Researcher: The target is an ATPase from Chroococcales, possibly just one domain of it. The site spans several helices, nearby loops and the C-terminal tail, and the binder is a nanobody.

Target sequence: MNTQELTSYLDELLFSKTGEHLDSLQLSIIRGVLNGKKYADIAKEYNCSAGHAKDEAYKLWQLLSDTLGEDINKSNFCATVQRVVGKNKYLGKIIYT

Starting nanobody: QVQLQESGGGLVQAGGSLRLSCAASGTPVRLSNTGWYRQAPGKERELVAGIGFLGNTVYADSVKGRFTISRDNAKNTVYLQMNSLKPEDTAVYYCAVQEITFGSDDDELAYWGQGTQVTVSS

Predicted starting complex, target first:
Amino acid sequence: MNTQELTSYLDELLFSKTGEHLDSLQLSIIRGVLNGKKYADIAKEYNCSAGHAKDEAYKLWQLLSDTLGEDINKSNFCATVQRVVGKNKYLGKIIYT
Amino acid sequence: QVQLQESGGGLVQAGGSLRLSCAASGTPVRLSNTGWYRQAPGKERELVAGIGFLGNTVYADSVKGRFTISRDNAKNTVYLQMNSLKPEDTAVYYCAVQEITFGSDDDELAYWGQGTQVTVSS
Repeated sequence: MNTQELTSYLDELLFSKTGEHLDSLQLSIIRGVLNGKKYADIAKEYNCSAGHAKDEAYKLWQLLSDTLGEDINKSNFCATVQRVVGKNKYLGKIIYT
Repeated sequence: QVQLQESGGGLVQAGGSLRLSCAASGTPVRLSNTGWYRQAPGKERELVAGIGFLGNTVYADSVKGRFTISRDNAKNTVYLQMNSLKPEDTAVYYCAVQEITFGSDDDELAYWGQGTQVTVSS
């Protein structure tokens, strides 16, 4: 999975629906969770407290859930992403309406 | 409302080049799977080239090395550069866009342009 392309996709999707981009901590949380990191490790790398990273992550999952119409949290984010990445394989077959 | 407008088709001699454009409105091409299909008389529509929402590309074997798909997100436009054209490339070329959903449902709607004729003379 190309984490950079996926995070860019999520940011542009959020922007298209809300008019706002993901901020730098939100991007760090997404990248970290996709790479299996704990919030404490994400916070250390970002240079913030673990509590702040956890609080912002909670808000991020609510934002993504509202924006994408799916129930998204830390535990299901990777599986949700993998399902969506699987739709990229439809390059060779576009479903007719 | 998603709308697609192809342009750039025409008559060209074998060995020549054309660049097709697909201007999209109503959805960002950056957020979609996009592709070029073609249909020659008496044949079924076939995929020529595609570019996925993650940036991966695919090409039909018959056009590999000769055709290049690209997109310009700022112009919301998808391109097909066609080089070394052959008479067998003669067809109506269609742009197609498939919006991506996050749902578990596999029903992905596709939108099609009206098509642009490419005719390659020998």

Modeller: Every structure and outcome here is computed, and none is measured. Numbering is sequential along each chain, with no antibody scheme. Each variant is compared with the parent sequence, the best design so far.

Researcher: Does the F102Y variant lose affinity for the target?

Modeller: Yes, predicted affinity falls sharply. In the parent, this CDR3 phenylalanine nestles among target Y9, L10, L13, L68, T80 and V84. The variant has no reliable pose, perhaps because this largely hydrophobic pocket cannot accommodate a hydroxyl.

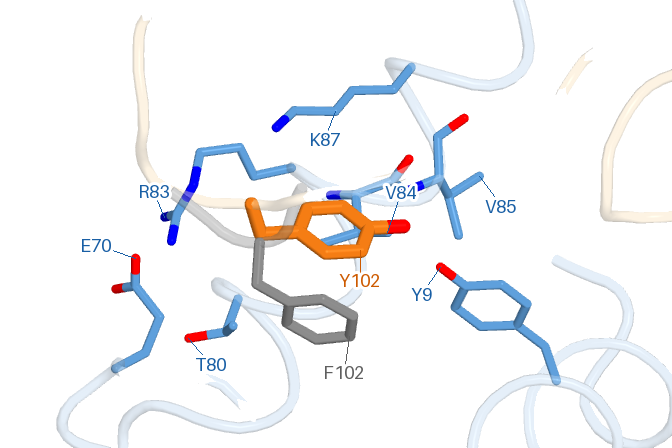
F102Y laid onto the parent's pose near target Y9, T80 and V84, with the old side chain gray, the new one orange and target residues blue. Throughout, dashed lines are the polar contacts of just the one model drawn; the text follows the consensus of the predictions, so the two can differ.

Researcher: Can you tell me whether T34S damages the interface?

Modeller: No, predicted binding holds about level. In CDR1, threonine grazes target L91 and serine grazes Y90, so the methyl group seems to contribute little. The parent stays.

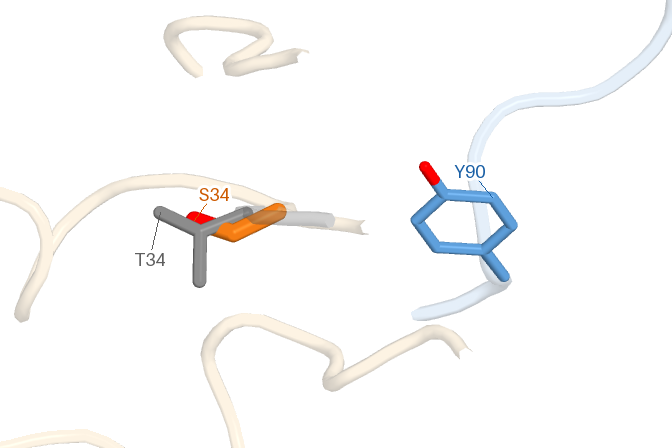
T34S beside target Y90.

Researcher: Is it true that F53W would leave binding unaffected?

Modeller: No, binding is predicted to drop steeply. F53 in CDR2 rests against target Y9, V84, K87 and N88. Tryptophan yields no dependable pose and may be too large for that space.

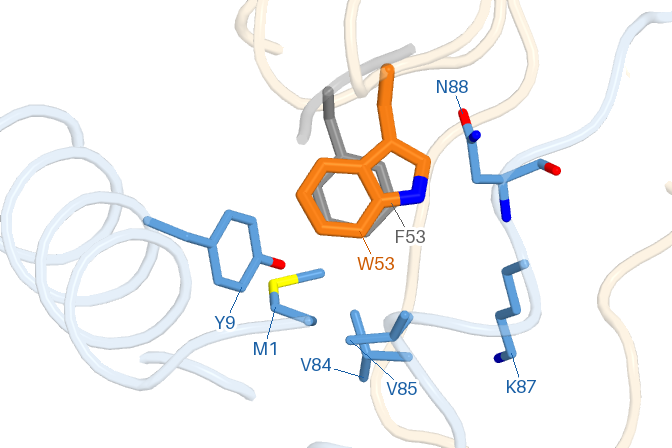
F53W among target Y9, V84, K87 and N88.

Researcher: Would N33W be a step backward?

Modeller: Yes, modelled binding worsens greatly. N33 in CDR1 hydrogen-bonds to the backbone of target K87. A bulky indole probably cannot stand in for that small amide, and the complex becomes uncertain.

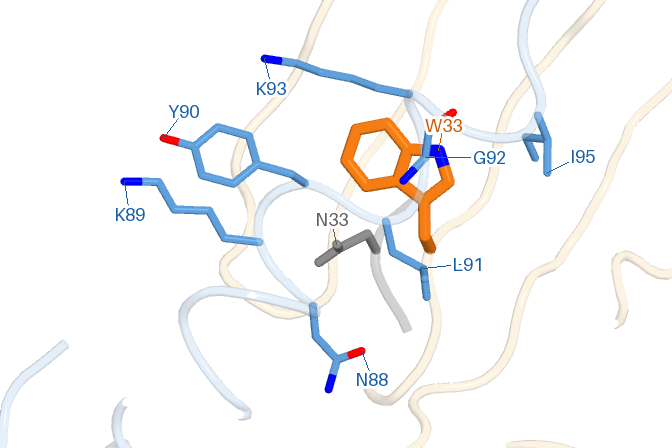
N33W near target N88, Y90 and L91.

Researcher: Does the variant with T34D and F53L lose affinity?

Modeller: Yes, the predicted loss is large, with no trustworthy pose. Aspartate brings a charge to a position that skims target L91, while leucine removes the ring lying against target Y9 and V84. Either could be responsible.

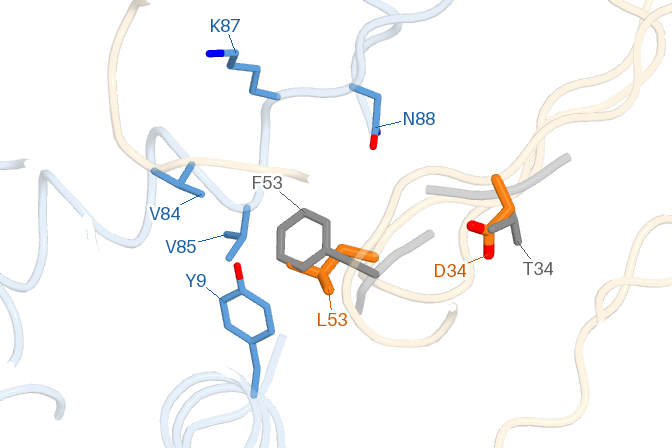
T34D and F53L with target Y9, V84, K87 and N88.

Researcher: Does T101G damage the interface?

Modeller: No, it is predicted to benefit binding, and this variant becomes the parent. The CDR3 position gives up a side-chain hydrogen bond to target K87 but keeps its backbone one, while binder I100 gains a backbone hydrogen bond to target Y9. Glycine's flexibility may let the loop settle better.

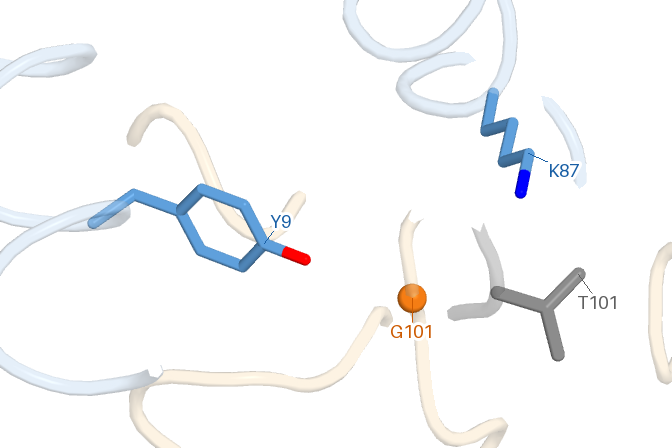
T101G near target Y9 and K87.

Researcher: Would G103R with E108P leave binding unaffected?

Modeller: No, predicted binding rises greatly, and both CDR3 mutations carry forward. R103 lies against target E70, a plausible charge match, keeping the backbone hydrogen bond to K87 but losing the one to R83. P108 presses against target Y90 and I95, which glutamate only brushes in the parent.

Elsewhere, binder Y37 and L47 now meet target G92, and binder V58 meets L91. Binder N33 loses its hydrogen bond to target K87, and F53 and L54 lose theirs to target N88. The gain may come from broader packing along the tail, but neither mutation can be credited alone.

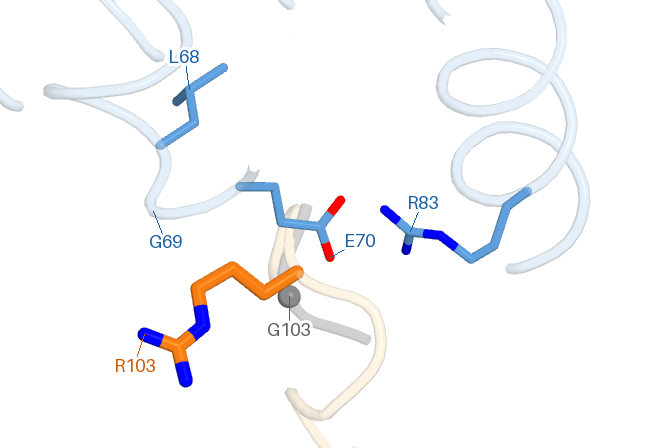
G103R near target L68, E70 and R83.

Researcher: Would N56K with I100A be a step backward?

Modeller: Yes, a big one in the prediction. N56 in CDR2 only skims target N88 and L91, whereas I100 leans on target K87. Losing that packing or adding a positive charge could explain why no credible pose emerges.

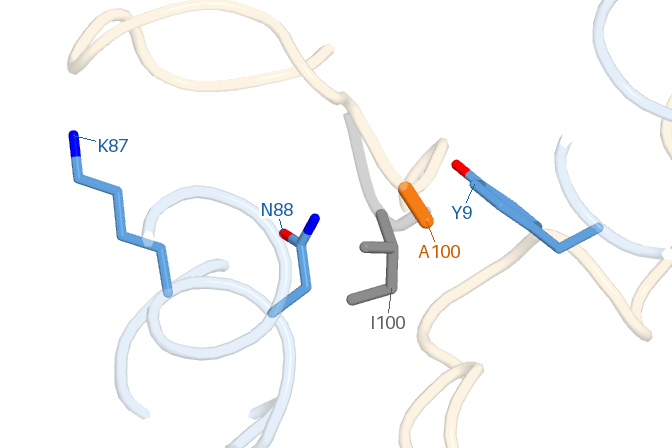
I100A near target Y9, K87 and N88.

Researcher: Does the variant with I100Y and S104T lose affinity?

Modeller: Yes, predicted affinity falls heavily, and the pose is unreliable. In the parent, S104 in CDR3 hydrogen-bonds to target E70 through both backbone and side chain, and touches R83. Threonine's branch might disturb that, or tyrosine might crowd target K87.

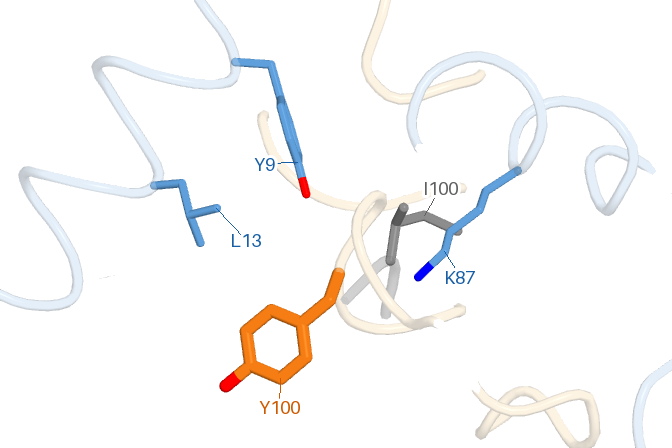
I100Y laid onto the parent's pose near target Y9, L13 and K87.

Researcher: Can you tell me whether G52R with A110F damages the interface?

Modeller: Yes, modelled binding suffers badly. G52 in CDR2 lies at the edge of target N88 and L91. A110 in CDR3 sits against target I95, its backbone hydrogen-bonded to T97. Both replacements add bulk, and without a reliable pose their effects cannot be separated.

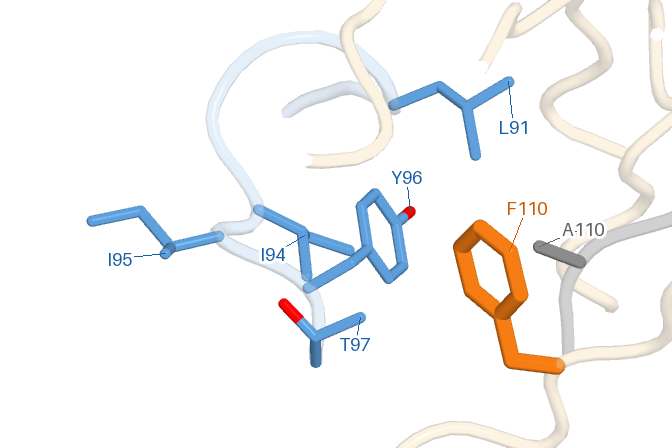
A110F beside target I94, I95 and T97.

Researcher: Is it true that G52R with G55N would leave binding unaffected?

Modeller: No, predicted binding drops, though less drastically. R52 still only grazes target N88 and L91. N55, also in CDR2, turns a glancing contact with target E5 into packing and a hydrogen bond. Binder L54 reaches E5 too, and F102 gains contact with target Y9. However, framework Y37 loses target G92 and K93, and framework R45 loses I94. Those losses along the tail seem to outweigh the gains.

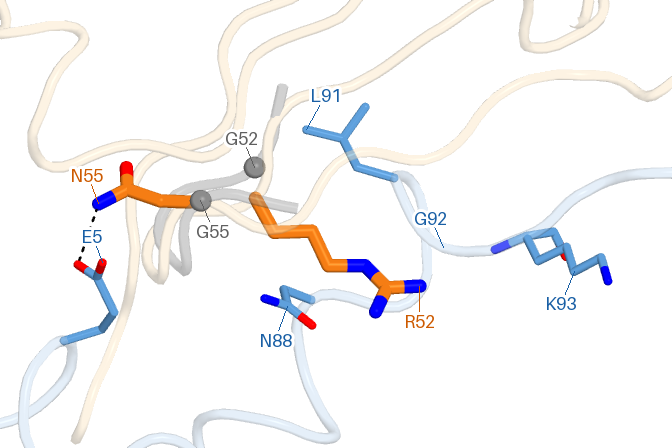
G52R and G55N with target E5, N88 and L91.

Researcher: Would G52Y be a step backward?

Modeller: Yes, modelled binding worsens severely, leaving no convincing pose. A rigid ring may fit beside target N88 and L91 even less readily than a flexible arginine.

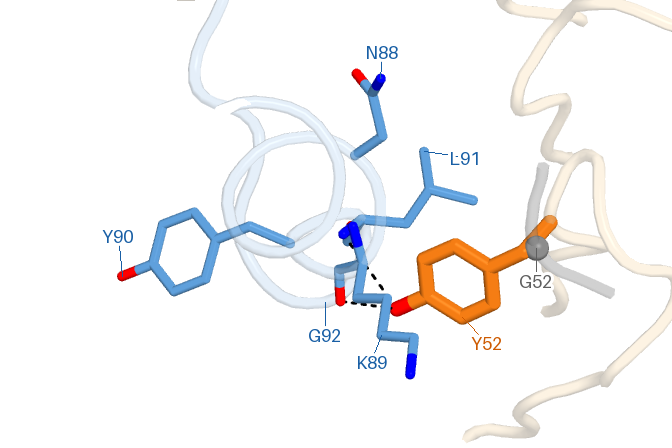
G52Y near target N88, Y90 and L91.

Researcher: Does the variant with R30S and R103G lose affinity?

Modeller: Yes, the expected loss is large, and the pose becomes uncertain. R30 in CDR1 makes a salt bridge with target E5, hydrogen-bonds to S8 and the E5 backbone, and lies along Y9 and E12. R103 rests against target E70. Both arginines face acidic residues, so either removal could matter.

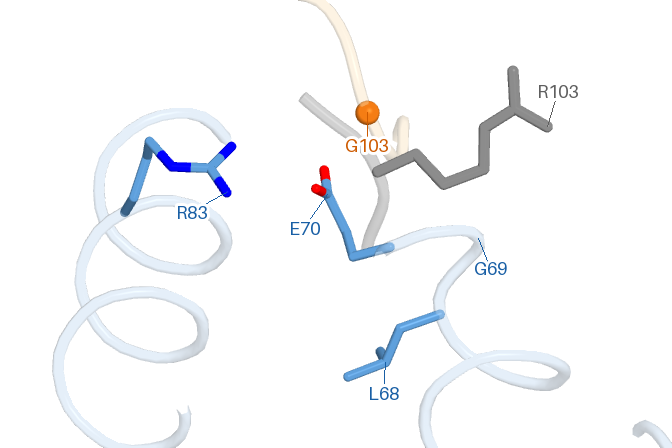
R103G near target L68, E70 and R83.

Researcher: Does L31Y with F53L damage the interface?

Modeller: Yes, predicted binding suffers greatly, with no dependable pose. L31 in CDR1 fits against target Y9, E12 and L13, where tyrosine may be too large. Both variants carrying F53L fare poorly, which hints that the ring matters, but neither isolates it.

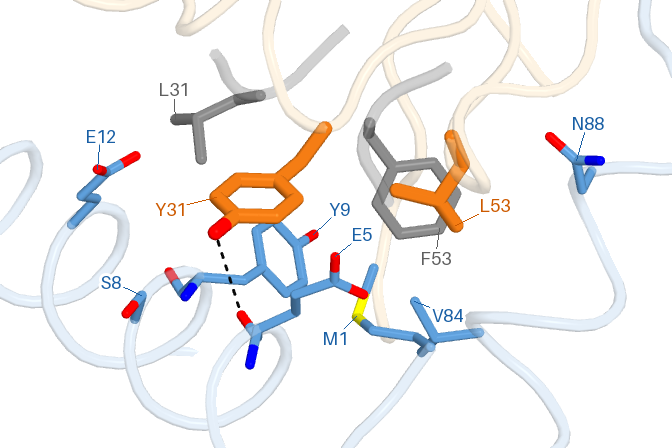
L31Y and F53L with target Y9, E12, V84 and N88.

Researcher: Would A110Y leave binding unaffected?

Modeller: No, computed binding drops sharply. Tyrosine keeps contact with target I95 and adds I94, and binder N56 gains a hydrogen bond to target N88. But the backbone bond to target T97 disappears, as do the hydrogen bonds from binder Q98 to the backbone of target Y90 and K93, and from binder W112 to that of I95. The ring seems to displace the tail, which may also apply to A110F.

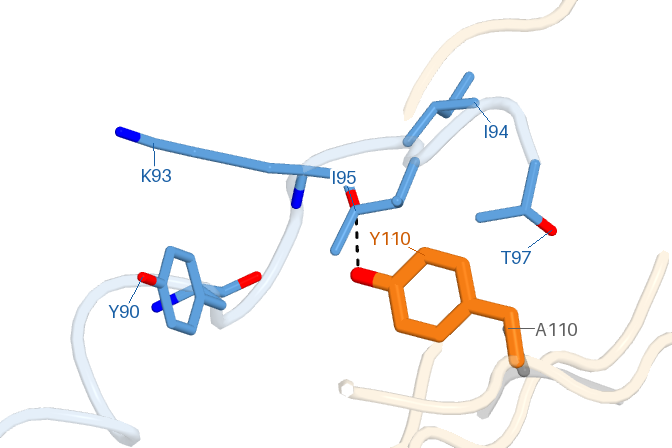
A110Y with target Y90, K93, I94, I95 and T97.

Researcher: Would R30G be a step backward?

Modeller: Yes, predicted binding is far worse. Glycine merely brushes target Y9, giving up the interactions with E5, S8 and E12. Framework Y37 also loses target K93 and I94, and R45 loses I94, suggesting that this arginine steadies the whole pose.

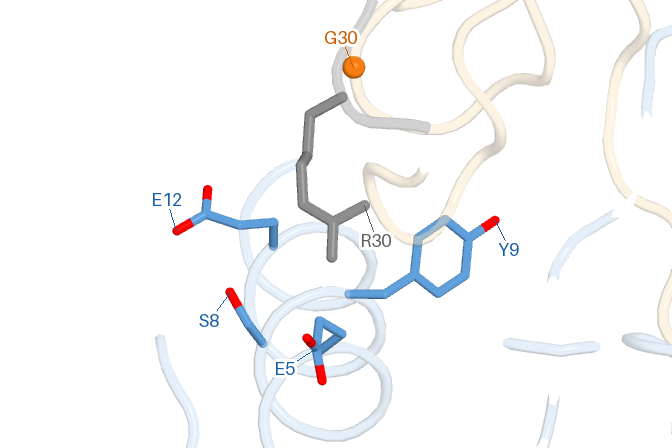
R30G beside target E5, S8, Y9 and E12.

Researcher: Which design is best overall?

Modeller: The one carrying T101G, G103R and E108P. It is predicted to bind far better than the starting nanobody, with a confidently modelled interface.

Final sequence: QVQLQESGGGLVQAGGSLRLSCAASGTPVRLSNTGWYRQAPGKERELVAGIGFLGNTVYADSVKGRFTISRDNAKNTVYLQMNSLKPEDTAVYYCAVQEIGFRSDDDPLAYWGQGTQVTVSS

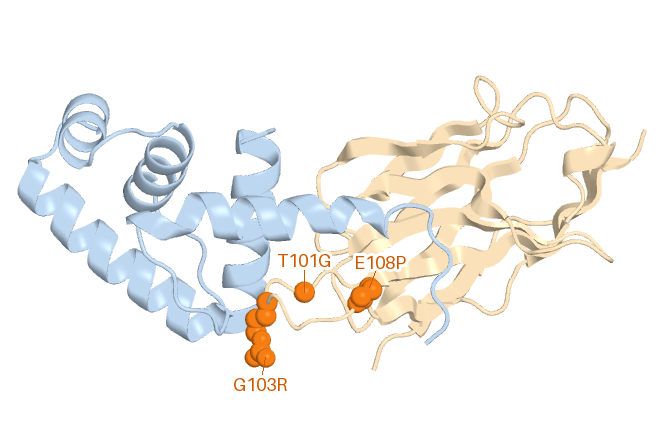
The whole final complex, with the target pale blue, the binder pale orange and the side chains that differ from the start as orange spheres.

Researcher: What does this target want from a binder?

Modeller: The predictions favor phenylalanine at binder position 102, in the pocket lined by target L10, L13, L68 and V84, and another at 53, against target Y9 and V84. They favor arginine at 30 facing target E5 and E12, with leucine beside it at 31. In CDR3, they favor glycine at 101 and, as a pair, arginine at 103 near target E70 and proline at 108 against target Y90 and I95. I100 and S104 look worth keeping, though they change only in double mutations.

Along the target's tail, the predictions favor a small residue at binder position 110 and intact contacts from binder Y37, R45, Q98 and W112. They argue against large rings at 33, 52 and 110, tryptophan at 53, a hydroxyl on the ring at 102, and new contacts that come at the expense of the hold on the tail.